Researcher: The target is an IrrE N-terminal-like domain-containing protein from Bacillota, possibly just one domain of it, and the binder is a nanobody.

Target: MKAKDIKKLAEDLRKNYNTRNPFELAEKYGIRVVVSKMLPIDRKAYTIRSDNYPTIIIINGRYEHKSQLVLCAHELGHALLHSDDINNFAVTSKNAFKNVEYEANLFAVSLLFNESDFNMKVLNMSNYLLKQVLDYNIAVEE

Starting nanobody: QVQLQESGGGLVQAGGSLRLSCAASGNKHVLDHAGWYRQAPGKEREFVAAIFRGSKTDYADSVKGRFTISRDNAKNTVYLQMNSLKPEDTAVYYCASFFTDYWGQGTQVTVSS

Computed backbone of the complex, before any changes:
Amino acid sequence: MKAKDIKKLAEDLRKNYNTRNPFELAEKYGIRVVVSKMLPIDRKAYTIRSDNYPTIIIINGRYEHKSQLVLCAHELGHALLHSDDINNFAVTSKNAFKNVEYEANLFAVSLLFNESDFNMKVLNMSNYLLKQVLDYNIAVEE
Amino acid sequence: QVQLQESGGGLVQAGGSLRLSCAASGNKHVLDHAGWYRQAPGKEREFVAAIFRGSKTDYADSVKGRFTISRDNAKNTVYLQMNSLKPEDTAVYYCASFFTDYWGQGTQVTVSS
Repeated sequence: MKAKDIKKLAEDLRKNYNTRNPFELAEKYGIRVVVSKMLPIDRKAYTIRSDNYPTIIIINGRYEHKSQLVLCAHELGHALLHSDDINNFAVTSKNAFKNVEYEANLFAVSLLFNESDFNMKVLNMSNYLLKQVLDYNIAVEE
Repeated sequence: QVQLQESGGGLVQAGGSLRLSCAASGNKHVLDHAGWYRQAPGKEREFVAAIFRGSKTDYADSVKGRFTISRDNAKNTVYLQMNSLKPEDTAVYYCASFFTDYWGQGTQVTVSS
């Protein structure tokens, strides 16, 4: 899927469902989202796919609610774009792993932010920059 | 009311094996997303392993290749198979439900050198 198609998907979801809330969008796609405070701090979120069960997103509830929105948007990107086995587990190819995370980060940024919030086009952002935009909005709840 | 009961702890020599069990009472979905944690004296509780719906698993780096988490849905029970045990594995092991955010009471594991 081309980067421009991913950005368009995120923008179309906002328009079609009149929301940018990834929890609400997940519900529209039959994706169950579970928030748990039991997860360790270094496990931010999971997307769980299996042959016999609906897709599940698990969000670490130890992060602030604003951060949970960011985490959920990233995982929703995985759920909608990455139909095979790629959850929180390592991909065997370094380049394949990079592309998967780039696509999820691009989806999340395109969903959560207006392009006018930036001094550059979102499609010109590297994965590093996309990740930094998201990471600035992730904090552990005290 | 959800209750989690750990069992299977004990004293074992280094290099040995133990199998921990976590039985849940009540709702059969309590263990759909479950895990094991451990706490050694004077240390913070640490993550050991997790199992999710569809039998997807995650492990702490310190136990990968030695420990295996599994679930028997018919018995509403989650297991932790611990092989190649080391003295640093000595701790109280707790079962956790990510669905309900409950802990079990814990079971002591002691690995002697």

Where is the site?

Modeller: It spans strands bearing the target's V34, S36, Y46, I48, I56 and I58, and loops bearing M38, P40, R43 and Y53. Numbering is sequential along each chain, with no antibody scheme. All structures and binding effects here are computed; none is measured.

Researcher: The first design makes H33F and D101L in the nanobody. H33 in CDR1 rests on target I58, while D101 in CDR3 hydrogen-bonds to target S36 and touches M38. What happens?

Modeller: It is predicted to bind much more weakly, with no reliable pose. Leucine cannot make aspartate's hydrogen bond, and phenylalanine may crowd its site, but their effects are not separated. The start remains the reference, our best design so far.

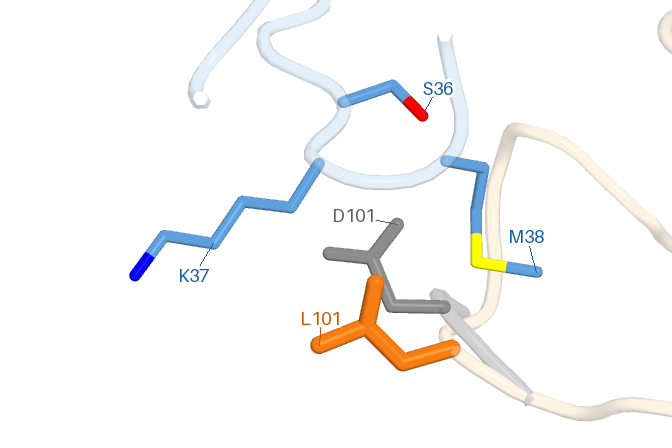
D101L beside target S36, K37 and M38, with the old side chain gray, the new one orange and target residues blue. These views use one predicted model apiece and draw its polar contacts as dashes; only those that persist from model to model count as bonds in the text.

Researcher: What about R53V with K56I in CDR2? R53 lies against target Y53, and K56 against target I48.

Modeller: This design is predicted to bind more tightly and becomes the reference. Both new residues keep those partners. Compact hydrocarbon side chains probably suit these nonpolar contacts better than long, charged ones, though neither substitution can be credited alone.

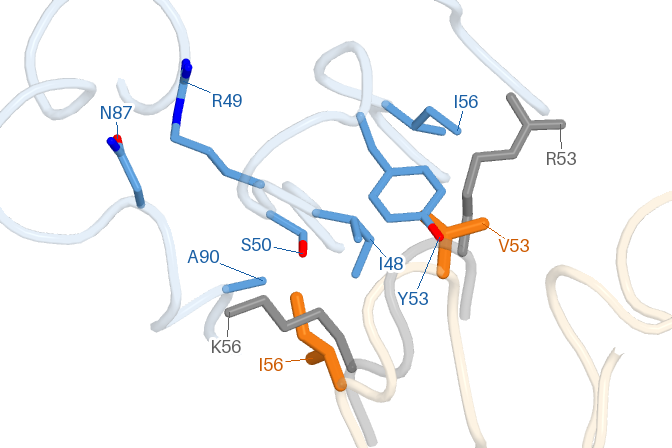
R53V and K56I with target residues including I48, Y53 and I56.

Researcher: Next come G54S and I56L. The binder's G54 grazes target S50 and Y53, and its I56 sits on target I48.

Modeller: Weaker binding is predicted, so both are dropped. S54 only brushes target I48, R49 and S50, and L56 hardly reaches I48, although binder F99 gains contact with target R32. Leucine may fit less snugly, or the loop may need glycine's flexibility.

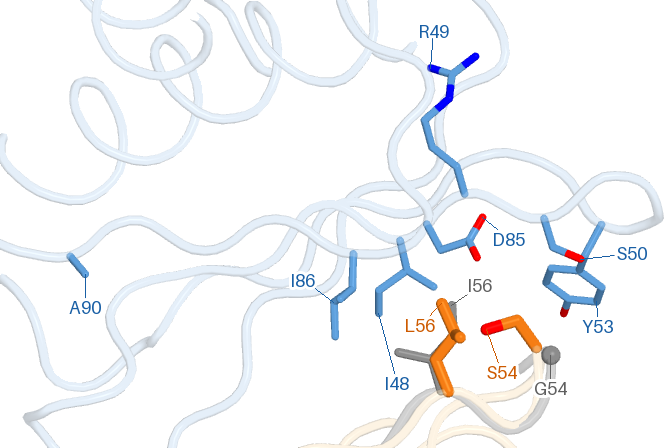
I56L and G54S near target I48, R49, S50 and Y53.

Researcher: And D58Y with A96Y? D58 in CDR2 lies against target R43 and Y46, forming a salt bridge to the first and a hydrogen bond to the second. A96 in CDR3 just reaches target M38.

Modeller: The pair is predicted to bind far more weakly, and no trustworthy pose emerges. Tyrosine at 58 forfeits the charge pairing, and a ring at 96 may not have room.

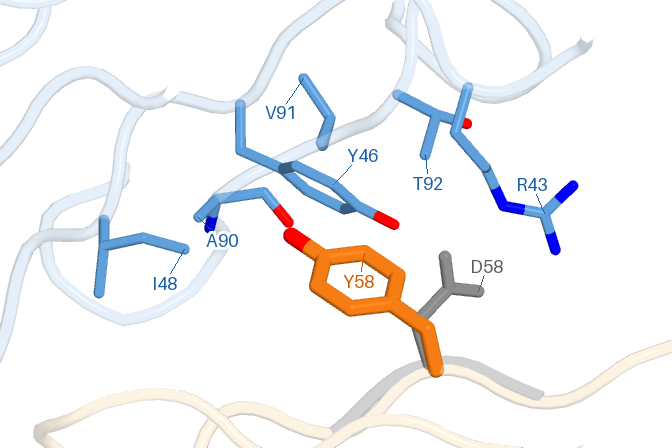
D58Y laid onto the earlier design's pose, near target R43, Y46 and I48.

Researcher: How does D58S alone fare, replacing that same partner of target R43 and Y46?

Modeller: Again the design is predicted to bind much more weakly, without a dependable pose. Serine is polar but short and uncharged. Since this substitution stands alone, it suggests that the carboxylate is an anchor, and D58 stays.

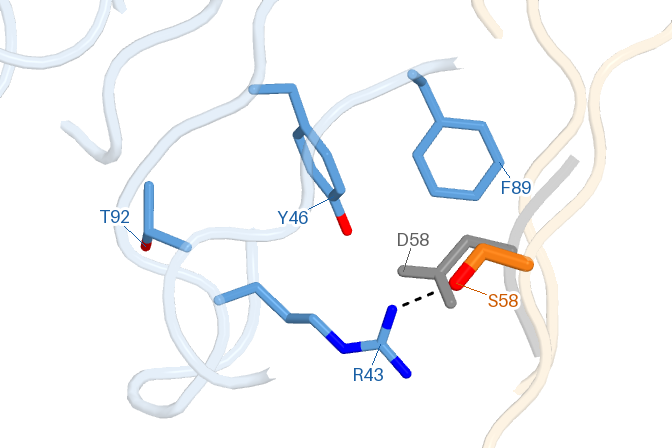
D58S beside target R43 and Y46.

Researcher: Take Y59F with F98G. Y59 in CDR2 hydrogen-bonds through its backbone to target R43. F98 in CDR3 does likewise to target S36, and its ring covers M38 and L39.

Modeller: Predicted binding is weaker, and the reference stands. Both backbone bonds survive, but the ring's packing disappears and binder D101 loses target S36 and M38. Binder Y37 gains contacts with M38 and L39, apparently too little to compensate. Losing the ring at 98 is the likelier cause.

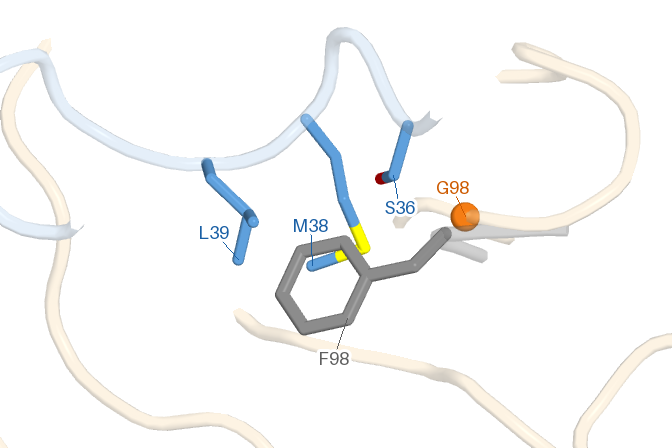
F98G beside target S36, M38 and L39.

Researcher: What does H33L do? In the reference, that histidine only skims the target's I56 and I58.

Modeller: The design is predicted to bind more tightly and is the new reference. L33 settles onto target V34 and I58, probably because a nonpolar side chain suits this greasy strand surface. Binder V53, A96 and F99 gain packing on target I56, M38 and R32 respectively, while D58 loses its packing on R43.

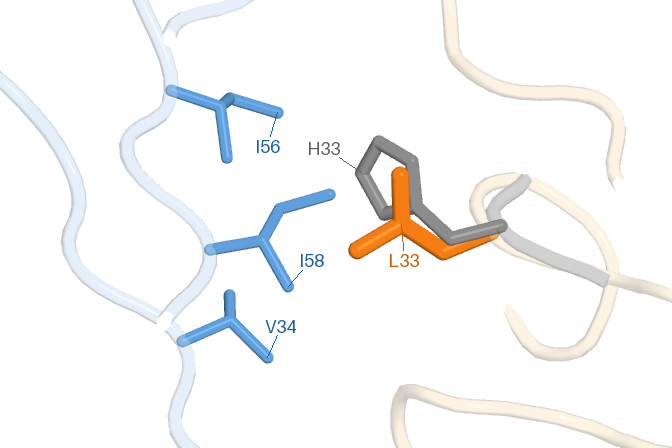
H33L against target V34, I56 and I58.

Researcher: Now K28R and Y59I. K28 in CDR1 has no lasting target contact, and Y59 has its backbone bond to target R43.

Modeller: Predicted binding is about the same, so neither is kept. R28 also makes no steady contact, and I59 merely grazes R43. That backbone bond seems dispensable here.

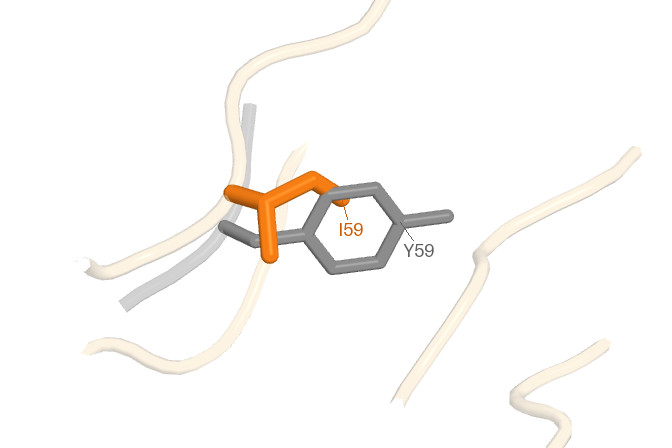
Y59I, with no target residue close enough to be drawn.

Researcher: Consider F52Y with V53I in CDR2. F52 lies across target Y46, I48 and I58, and V53 touches the target's Y53 and I56.

Modeller: Together they are predicted to bind far more weakly. I53 keeps its partners, but Y52 loses target I58, and binder D58 stops packing on Y46. The added hydroxyl may be unwelcome in this nonpolar patch, though the larger isoleucine could contribute too.

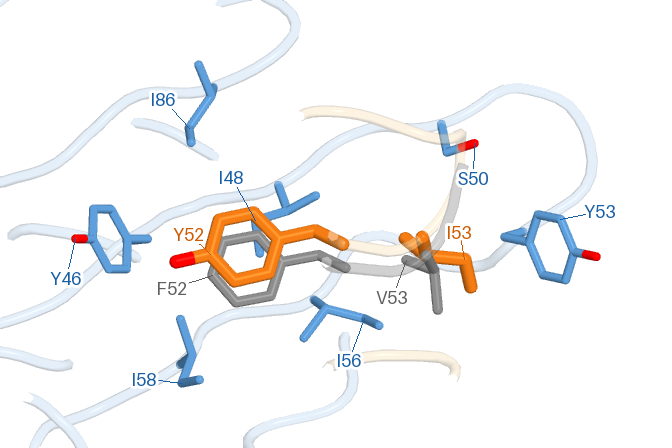
F52Y and V53I among target Y46, I48, Y53, I56 and I58.

Researcher: What about D101Y? D101 now hydrogen-bonds to target S36 and the backbone of K37, and nestles against S36 and M38.

Modeller: This one is predicted to bind more weakly. Y101 bonds to the backbone of target V35 and leans on S36 and K37, but the original hydrogen bonds go, as does packing on M38 by both it and binder A96. A small hydrogen-bond acceptor appears to fit better.

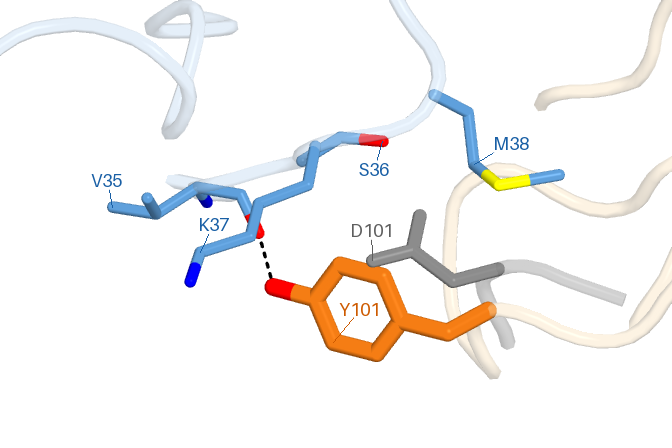
D101Y beside target V35, S36, K37 and M38.

Researcher: And D101P with Y102F? D101 holds those bonds to target S36 and K37, while its neighbour Y102 scarcely meets target M38.

Modeller: The prediction is weaker binding, so D101 stays. P101 and F102 only brush M38, and binder A96 again loses its packing there. Proline's side chain cannot hydrogen-bond, which fits the reading of the tyrosine design, although Y102F is not tested separately.

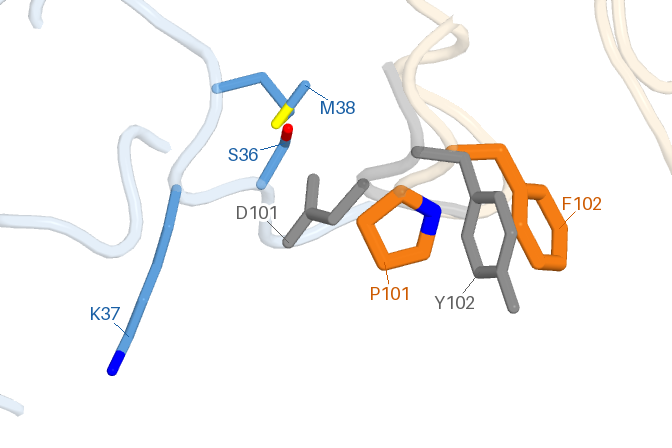
D101P and Y102F near target S36, K37 and M38.

Researcher: Next are F99L and T100N in CDR3. F99 rests on target R32, and T100 has no persistent contact.

Modeller: With both, the nanobody is predicted to bind more tightly, and this becomes the reference. L99 only lightly touches target R32 and V34, and N100 makes no steady contact either. The contacts do not explain the gain.

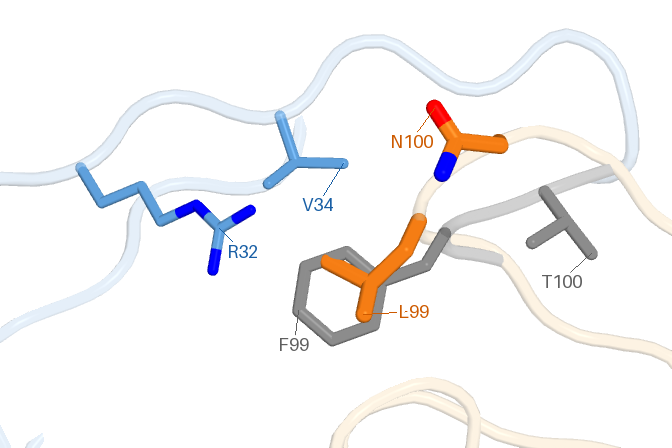
F99L and T100N near target R32 and V34.

Researcher: How about L33F alone? The leucine now sits on the target's V34, I56 and I58.

Modeller: Much weaker binding is predicted. F33 touches the same residues, but binder F98 and D101 lose their packing on target S36, even as F98 gains a backbone bond to it. The ring may be too bulky and shift CDR3, which would also fit the first design.

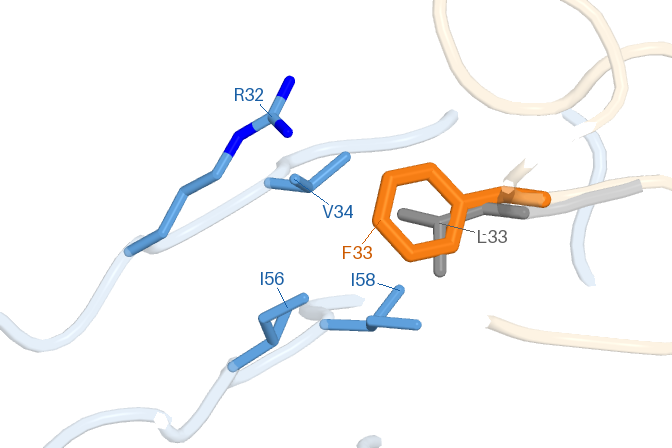
L33F against target R32, V34, I56 and I58.

Researcher: Then L33I with F52V? L33 covers the target's V34, I56 and I58, and F52 spans its Y46, I48 and I58.

Modeller: That design is predicted to bind far more weakly. I33 loses target I56, V52 retains only I48, and binder V53, D58 and F98 all lose packing. A new salt bridge from binder D32 to target R32, and L99 settling on target V34, do not rescue it. Valine probably leaves a gap, though isoleucine's different branching may also matter.

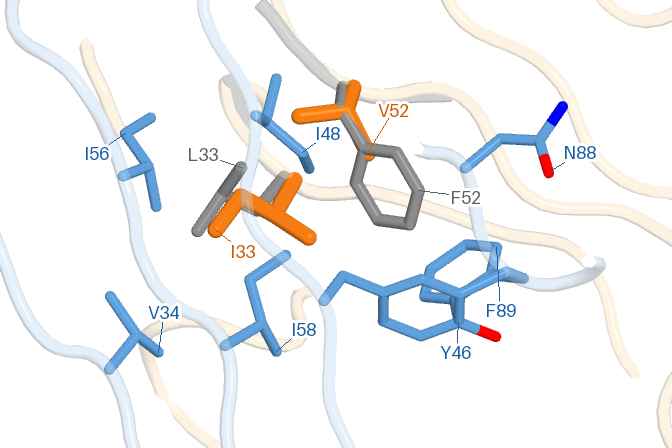
F52V and L33I among target V34, Y46, I48, I56 and I58.

Researcher: What does K28P do, at a position with no stable target contact?

Modeller: Predicted binding is essentially unchanged, and the reference stays. P28 makes no steady contact either, so this position seems to lie outside the interface.

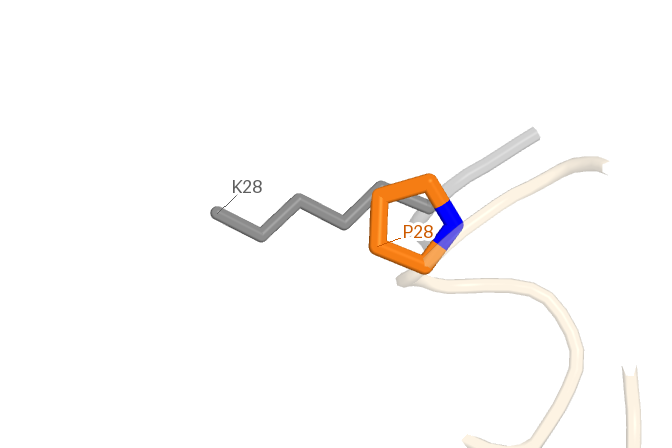
K28P, with no target residue near enough to be drawn.

Researcher: Which design is best overall?

Modeller: The one carrying H33L, R53V, K56I, F99L and T100N. It is predicted to bind much more tightly than the start, with a confidently modelled interface.

Final nanobody: QVQLQESGGGLVQAGGSLRLSCAASGNKHVLDLAGWYRQAPGKEREFVAAIFVGSITDYADSVKGRFTISRDNAKNTVYLQMNSLKPEDTAVYYCASFLNDYWGQGTQVTVSS

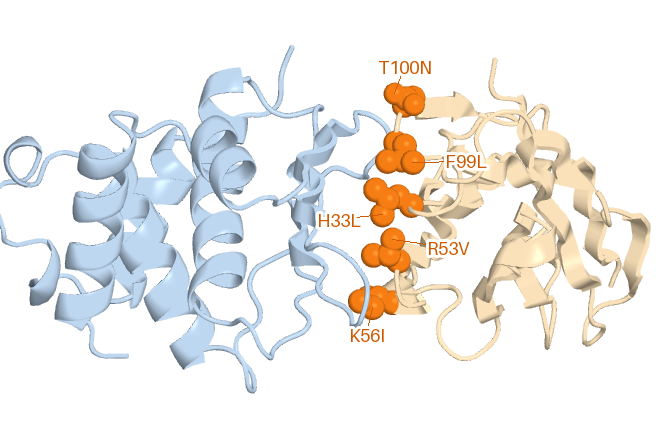
The final complex, with the target pale blue, the binder pale orange and side chains that differ from the start as orange spheres.

Researcher: So what does this target want from a binder?

Modeller: The predictions favor well-fitted nonpolar packing flanked by aspartates. On the target's strands, that means leucine at binder 33 against V34, I56 and I58, and phenylalanine at 52 across Y46, I48 and I58. Valine at 53 and isoleucine at 56 are favored as a pair, the latter ending up against target I86.

Binder D58 supplies the negative charge for target R43 and a bond to Y46, while D101 bonds to target S36 and the K37 backbone. Binder F98, A96 and W103 surround target M38, with framework Y37 bonding to its backbone and F47 resting on target P40 and R43. L99 with N100 is favored for unclear reasons, and positions 28 and 59 look tolerant.

The predictions argue against replacing either aspartate or putting phenylalanine at 33. Less certainly, because those substitutions came in pairs, they also disfavor shrinking F52, giving it a hydroxyl, or removing the ring of F98.